Interviewer: The target is a gene transfer agent protein from Roseovarius: MNISDVMARLAAEVPELGGRIDGGRAFVDLIRSKKLPAQSVAAYVFPSGIQGGRPDAASGVFSQMLTHRTSVVIFAQSFDRTGAASLDKIDQFLMRVVRALAGWAPGDEVGVFRFERGQLMSSGAGVLAYQLDFSIDDQLRILS

The starting nanobody, numbered sequentially along its chain, is: EVQLVESGGGLVQAGGSLRLSCVASGINLGNKIMAWYRQPPGNERDWVATILRDFQAYADSVKGRFTVSRDNAKNTLYLQMNSLEPEDTATYYCWDLLGNIWGQGTLVTVSS

Structure prediction before any mutation:
Amino acid sequence: MNISDVMARLAAEVPELGGRIDGGRAFVDLIRSKKLPAQSVAAYVFPSGIQGGRPDAASGVFSQMLTHRTSVVIFAQSFDRTGAASLDKIDQFLMRVVRALAGWAPGDEVGVFRFERGQLMSSGAGVLAYQLDFSIDDQLRILS
Amino acid sequence: EVQLVESGGGLVQAGGSLRLSCVASGINLGNKIMAWYRQPPGNERDWVATILRDFQAYADSVKGRFTVSRDNAKNTLYLQMNSLEPEDTATYYCWDLLGNIWGQGTLVTVSS
Repeated sequence: MNISDVMARLAAEVPELGGRIDGGRAFVDLIRSKKLPAQSVAAYVFPSGIQGGRPDAASGVFSQMLTHRTSVVIFAQSFDRTGAASLDKIDQFLMRVVRALAGWAPGDEVGVFRFERGQLMSSGAGVLAYQLDFSIDDQLRILS
Repeated sequence: EVQLVESGGGLVQAGGSLRLSCVASGINLGNKIMAWYRQPPGNERDWVATILRDFQAYADSVKGRFTVSRDNAKNTLYLQMNSLEPEDTATYYCWDLLGNIWGQGTLVTVSS
């Protein structure tokens, strides 16, 4: 699974992002700069964990399911000073992001992404930030 | 009222350890993008570490020595600082990114 494939999928399926889709390094740079994204929406995609399942080590073959977690953090600026219209638009927008990834298979030999959870991270300074978490299973095999 | 209160700073010898705490009131830290910054004497604030649920990132100067963590039951952000060096001397601040809320800071002095 490749983060750049996820970014390309989002760029194709969620045109409202306007190409404002960056990886984890850009997310860290945003934080270091103490600046919020200047555009109306921006997405940051990064790997957020790997979980090993129960291993099977019988008879010289090691096999283990790995669950790869991927997070999409979306910053959205409010264009309505009351915030109400932005909240309505953000829900529909978030569901388009979810639909772009949930059930999508980035390759023939890997599983499909599952949507795990979405959570409002914070709001302030006219900005909303949501984290959407996805996972996909992959098989680790080691021959002895 | 929303407040972040840092504590745990002090004087420590080089090679020592300290654990900083940032206790929040008026907000729940569990789902916030939080960061630690430090301000060396006479300098601007420098980024130290960021935590977002399971995502953590560190400045190159502290990687392997510092660990950021969070205890949701206590609504507290931590910075575990090991193998301290004199250049780690600074006032340390916690920061709520989107709320743009800073704590008052806690001074760490590392003597050689």

Designer: Every structure and binding outcome discussed here is computed, not measured.

Interviewer: What happens to the binder with Ala57Ser in CDR2 plus Leu97Gln and Leu98Ile in CDR3?

Designer: Computed binding goes down, and the mutant has no reliable pose. Leu98 originally rests against the target's Phe75, Ser122 and Ala129, while Ala57 and Leu97 graze hydrophobic target residues. Added polarity or altered branching may suit these surfaces poorly, but the effects can't be separated.

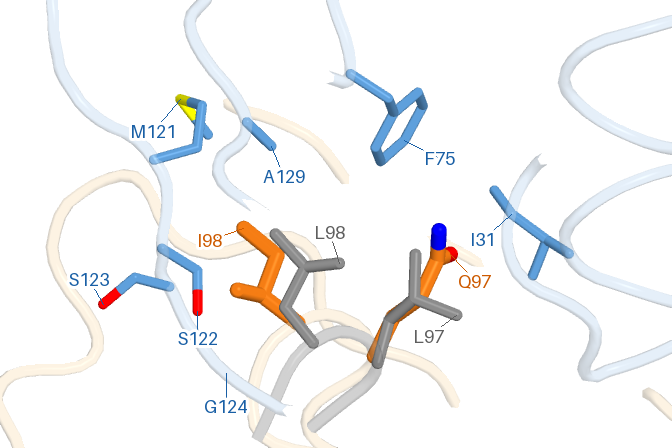
Leu98Ile and Leu97Gln are overlaid on the earlier pose near target Ile31, Phe75 and Met121, with old side chains gray, new ones orange and target residues blue. In every panel, a dashed line is a polar contact in that particular model; some don't hold up in repeat predictions, and the text doesn't count them.

Interviewer: What about Leu52Tyr in CDR2?

Designer: It is predicted to impair binding. Leu52 nestles among the target's Phe27, Phe46, Met121 and Gln131, whereas the tyrosine mutant can't be placed with confidence. The ring is probably too bulky for that space.

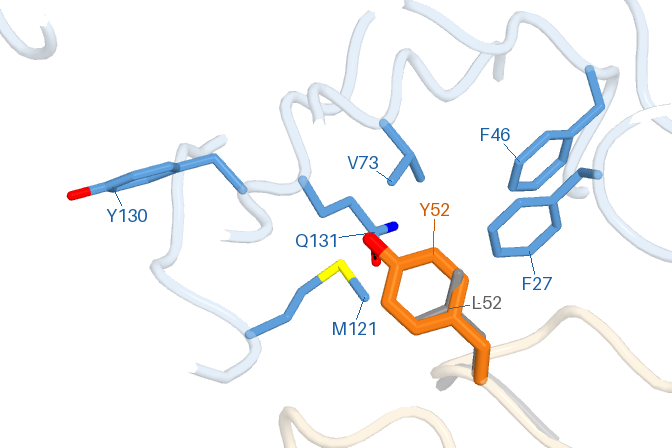
Leu52Tyr is shown with target Phe27, Phe46, Met121 and Gln131.

Interviewer: And Lys32Ser in CDR1 with Asp96Lys and Leu97Ser?

Designer: Predicted affinity decreases. The original residues only brush the target, and the mutant's pose is uncertain, so the contacts don't explain the decline.

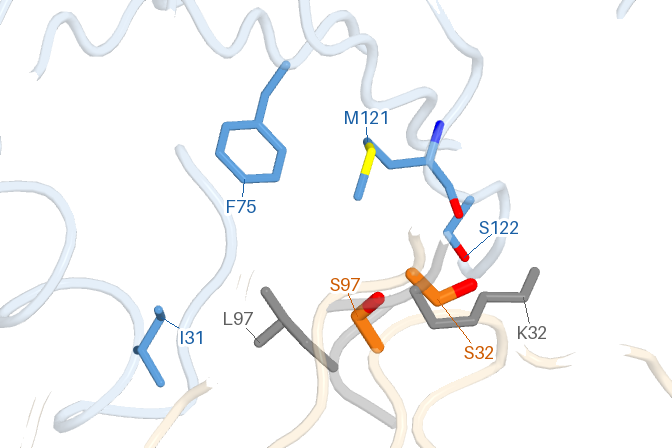
Leu97Ser and Lys32Ser are overlaid on the earlier pose near target Ile31, Phe75, Met121 and Ser122.

Interviewer: How do Leu52Ile and Asp54Glu fare?

Designer: The calculation disfavors them and finds no dependable pose. Both are conservative, but isoleucine reshapes the side chain against target Phe27 and Phe46, and glutamate lengthens the one forming a salt bridge with target Arg69. Either could disturb the fit.

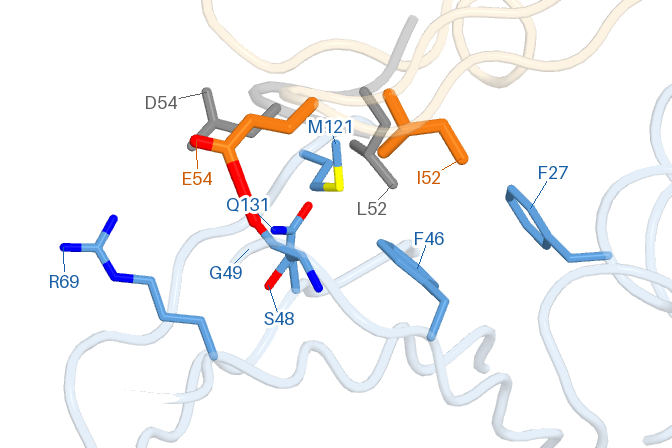
Leu52Ile and Asp54Glu are shown with target Phe27, Phe46 and Arg69.

Interviewer: What does Asp54Leu do?

Designer: Computed binding goes up, making this the running best. The salt bridge disappears, and leucine only skims the target's Ser48, Arg69 and Asp133. Elsewhere, binder Arg53 gains a backbone hydrogen bond to target Gln131, and binder Leu97 and Leu98 reach target Leu36, though Leu52 loses its Gln131 contact. Removing an acid near Asp133 may let the binder settle better.

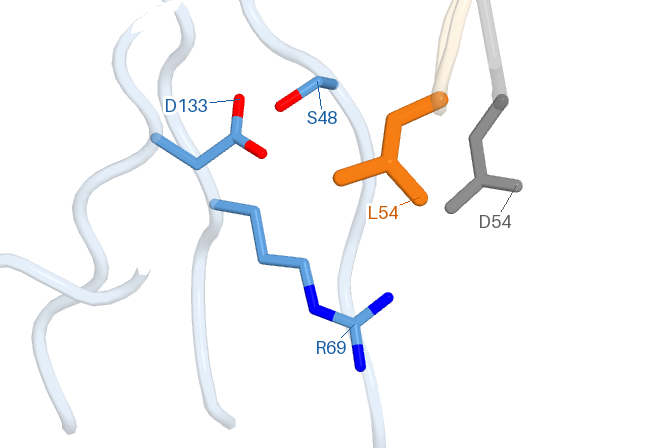
Asp54Leu is shown with target Ser48, Arg69 and Asp133.

Interviewer: With Leu54 in place, what about Ile33Met in CDR1?

Designer: It is expected to hurt badly. Ile33 sits against the target's Ile31, Phe75 and Met121, and with methionine no convincing pose emerges. Methionine is hydrophobic too, so its flexibility or shape may be the problem.

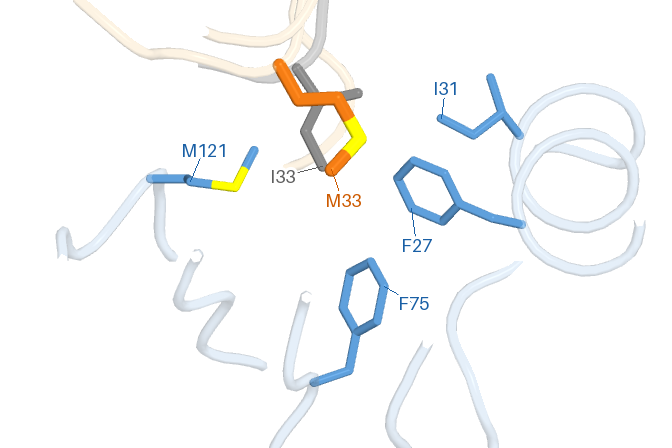
Ile33Met is shown with target Phe27, Ile31, Phe75 and Met121.

Interviewer: And Leu52Ala with Arg53Leu?

Designer: Predicted affinity decreases sharply, leaving the pose unresolved. Alanine probably can't cover target Phe27 and Met121 as Leu52 does. Replacing Arg53 also removes a salt bridge to target Asp133, along with a like-charge encounter with target Arg117. Neither substitution can be singled out.

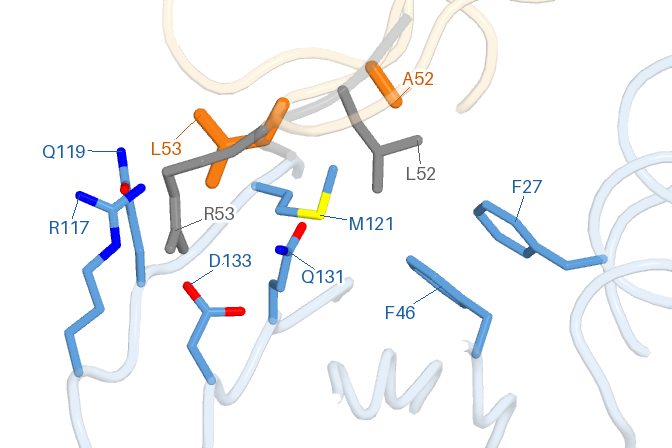
Leu52Ala and Arg53Leu are shown with target Phe27, Arg117, Met121 and Asp133.

Interviewer: What comes of Asn31Tyr and Ile33Tyr?

Designer: The pair is strongly disfavored by the calculation, with no trustworthy pose. Binder Asn31 had hydrogen-bonded to target Gln119, and Ile33 had occupied the hydrophobic patch around target Met121. Two large rings might crowd CDR1, though either alone could be responsible.

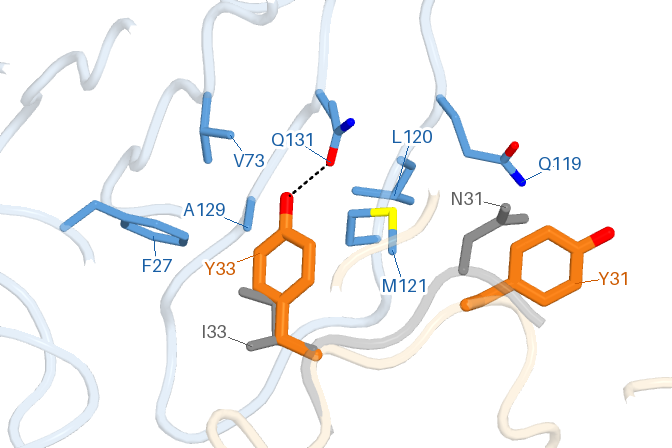
Asn31Tyr and Ile33Tyr are shown with target Phe27, Gln119, Met121 and Gln131.

Interviewer: How about Ile33Tyr with Leu52Val and Leu97Tyr?

Designer: This mutant is predicted to improve binding and becomes the running best. Tyr33 keeps the contact with target Met121, trades Ile31 and Phe75 for Phe27, and hydrogen-bonds to Gln131. Val52 keeps target Phe27 and exchanges Met121 for Phe46. Tyr97 retains leucine's contacts with target Ile31 and Leu36, adds Leu30 and Lys35, and hydrogen-bonds to the Lys35 backbone.

Tyrosine offers a broad packing face with a polar tip, and the smaller valine may make room for Tyr33. No substitution earns the credit alone, but Tyr33 is evidently tolerated in this setting.

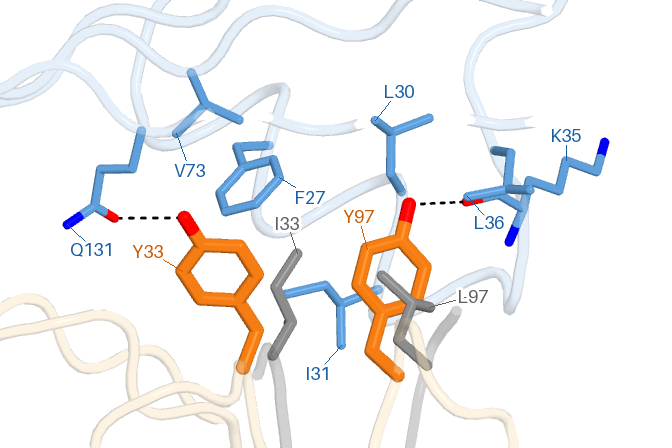
Leu97Tyr and Ile33Tyr are shown with target Phe27, Ile31, Lys35, Leu36 and Gln131.

Interviewer: From that design, what does Tyr97Ile do?

Designer: Computed binding goes down steeply, and the pose becomes unreliable. Isoleucine remains hydrophobic, but it probably can't span target Leu30 to Leu36, and it has no hydroxyl for the Lys35 backbone.

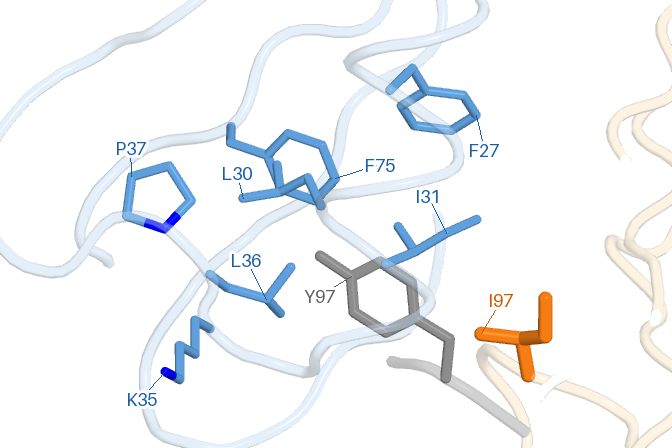
Tyr97Ile is shown with target Leu30, Ile31, Lys35 and Leu36.

Interviewer: And Lys32Pro, Tyr33Trp and Tyr97Glu together?

Designer: They are expected to hurt a great deal, and no firm pose is found. Lys32 hardly meets the target, but proline could distort CDR1. Tryptophan may overfill Tyr33's place by target Phe27 and Met121, and glutamate puts charge where Tyr97 covers hydrophobic residues. Any of these could contribute.

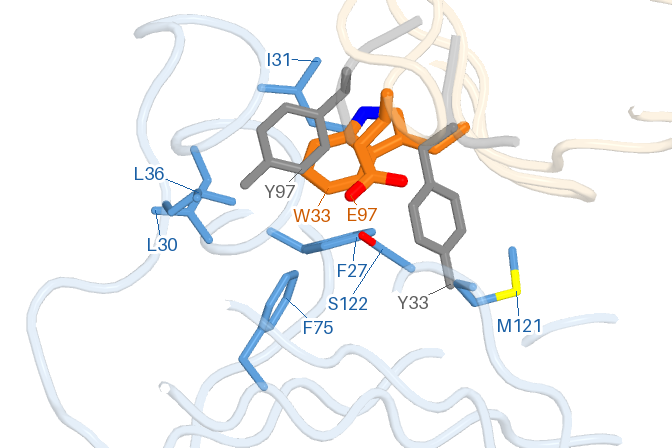
Tyr33Trp and Tyr97Glu are overlaid on the earlier pose near target Phe27, Ile31, Leu36 and Met121.

Interviewer: What about Tyr97His?

Designer: Predicted affinity decreases substantially, again without a credible pose. Histidine is aromatic and can hydrogen-bond, but it is shorter and more polar. Taken with isoleucine, this suggests the site wants tyrosine's combination of reach, packing surface and hydroxyl.

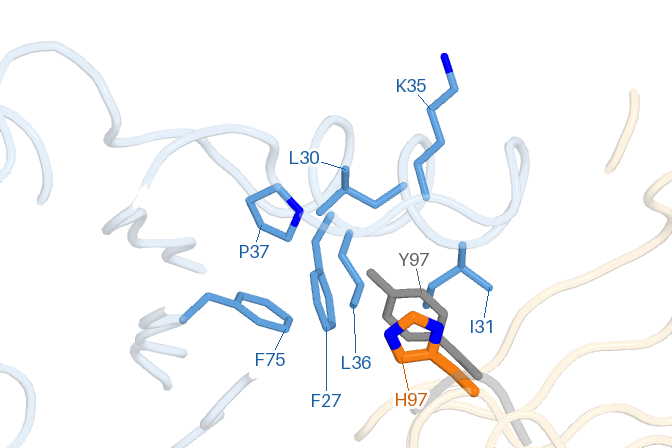
Tyr97His is shown with target Leu30, Ile31, Lys35 and Leu36.

Interviewer: How do Asn31Leu and Arg53Gly fare?

Designer: The calculation favors them, and both join the running best. Binder Leu31 leans on target Gln119 where asparagine hydrogen-bonded. Gly53 gives up the Asp133 salt bridge and Gln131 packing, and lies lightly against target Phe46, Pro47 and Ser48. Meanwhile, binder Leu54 gains contact with target Ser48 and Gly49, and binder Thr50 with target Val28. Glycine may let CDR2 lie closer to that strand, although its effect isn't isolated.

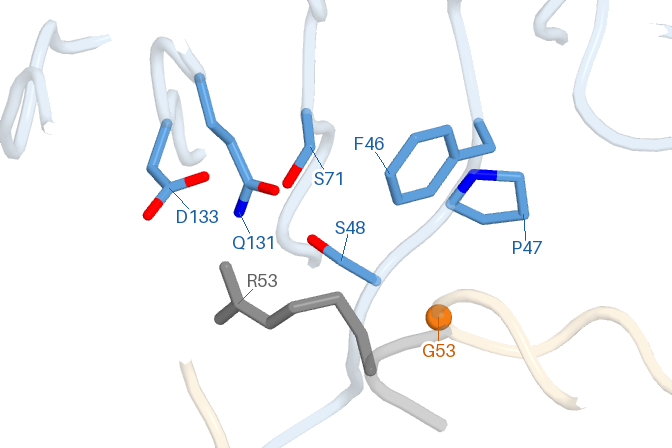
Arg53Gly is shown with target Phe46, Pro47, Ser48, Gln131 and Asp133.

Interviewer: What happens with Phe55Val in CDR2?

Designer: Predicted affinity increases, so valine is carried forward. In the preceding design, Phe55 packs only on target Gly24. Valine keeps that contact and adds Pro47, suggesting that a compact side chain fits better between the target's helix and strand.

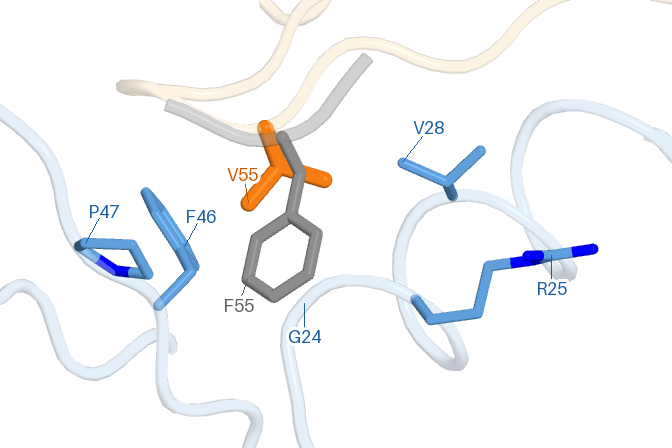
Phe55Val is shown with target Gly24, Val28, Phe46 and Pro47.

Interviewer: And Gly30Arg in CDR1?

Designer: Computed binding is essentially unchanged, and the running best keeps glycine. Neither residue makes steady contact with the target, which probably explains the indifference.

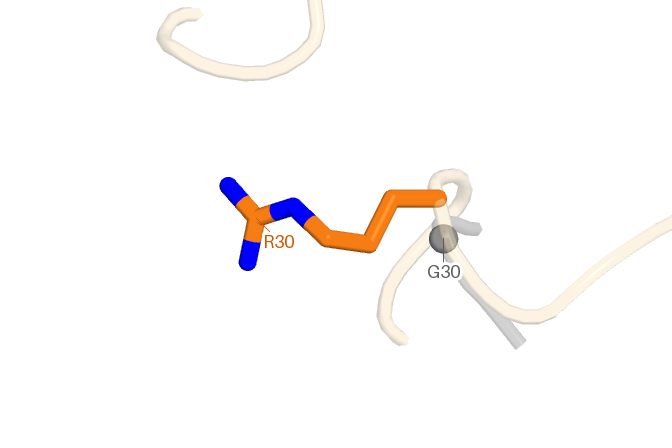
Gly30Arg is shown with no target residue close enough to draw.

Interviewer: Which design comes out best overall?

Designer: The one carrying Asn31Leu, Ile33Tyr, Leu52Val, Arg53Gly, Asp54Leu, Phe55Val and Leu97Tyr. It has a confidently modelled interface and is predicted to bind far better than the start.

Its sequence is: EVQLVESGGGLVQAGGSLRLSCVASGINLGLKYMAWYRQPPGNERDWVATIVGLVQAYADSVKGRFTVSRDNAKNTLYLQMNSLEPEDTATYYCWDYLGNIWGQGTLVTVSS

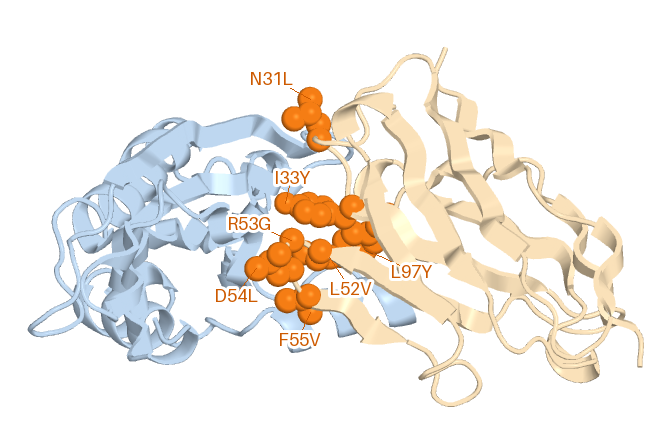
The final complex shows the target in pale blue and the binder in pale orange, with side chains that differ from the start as orange spheres.

Interviewer: What does this target want from a binder?

Designer: The predictions favor close, largely hydrophobic packing with well-placed hydrogen bonds. Binder position 97 prefers tyrosine, covering target Phe27, Leu30, Ile31 and Leu36 and bonding to the Lys35 backbone. Tyr33, accompanied by Val52, packs on target Phe27 and Met121 and bonds to Gln131.

In CDR2, the favored combination is uncharged and mostly compact: Val52 against target Phe27 and Phe46, glycine at 53, Leu54 along target Pro47 to Gly49 with a backbone hydrogen bond to Pro47, and Val55 against Gly24 and Pro47. Binder Leu98 covers target Phe75, Met121 and Ser122, while Tyr37, Trp47, Thr50, Trp95 and Trp102 hold the target's Val28 to Lys34 stretch.

The calculations argue against tyrosine at 52, methionine at 33 and smaller replacements for Tyr97, and they prefer valine to a ring at 55. The starting salt bridges need not be preserved, since predicted affinity increases in mutants that give them up.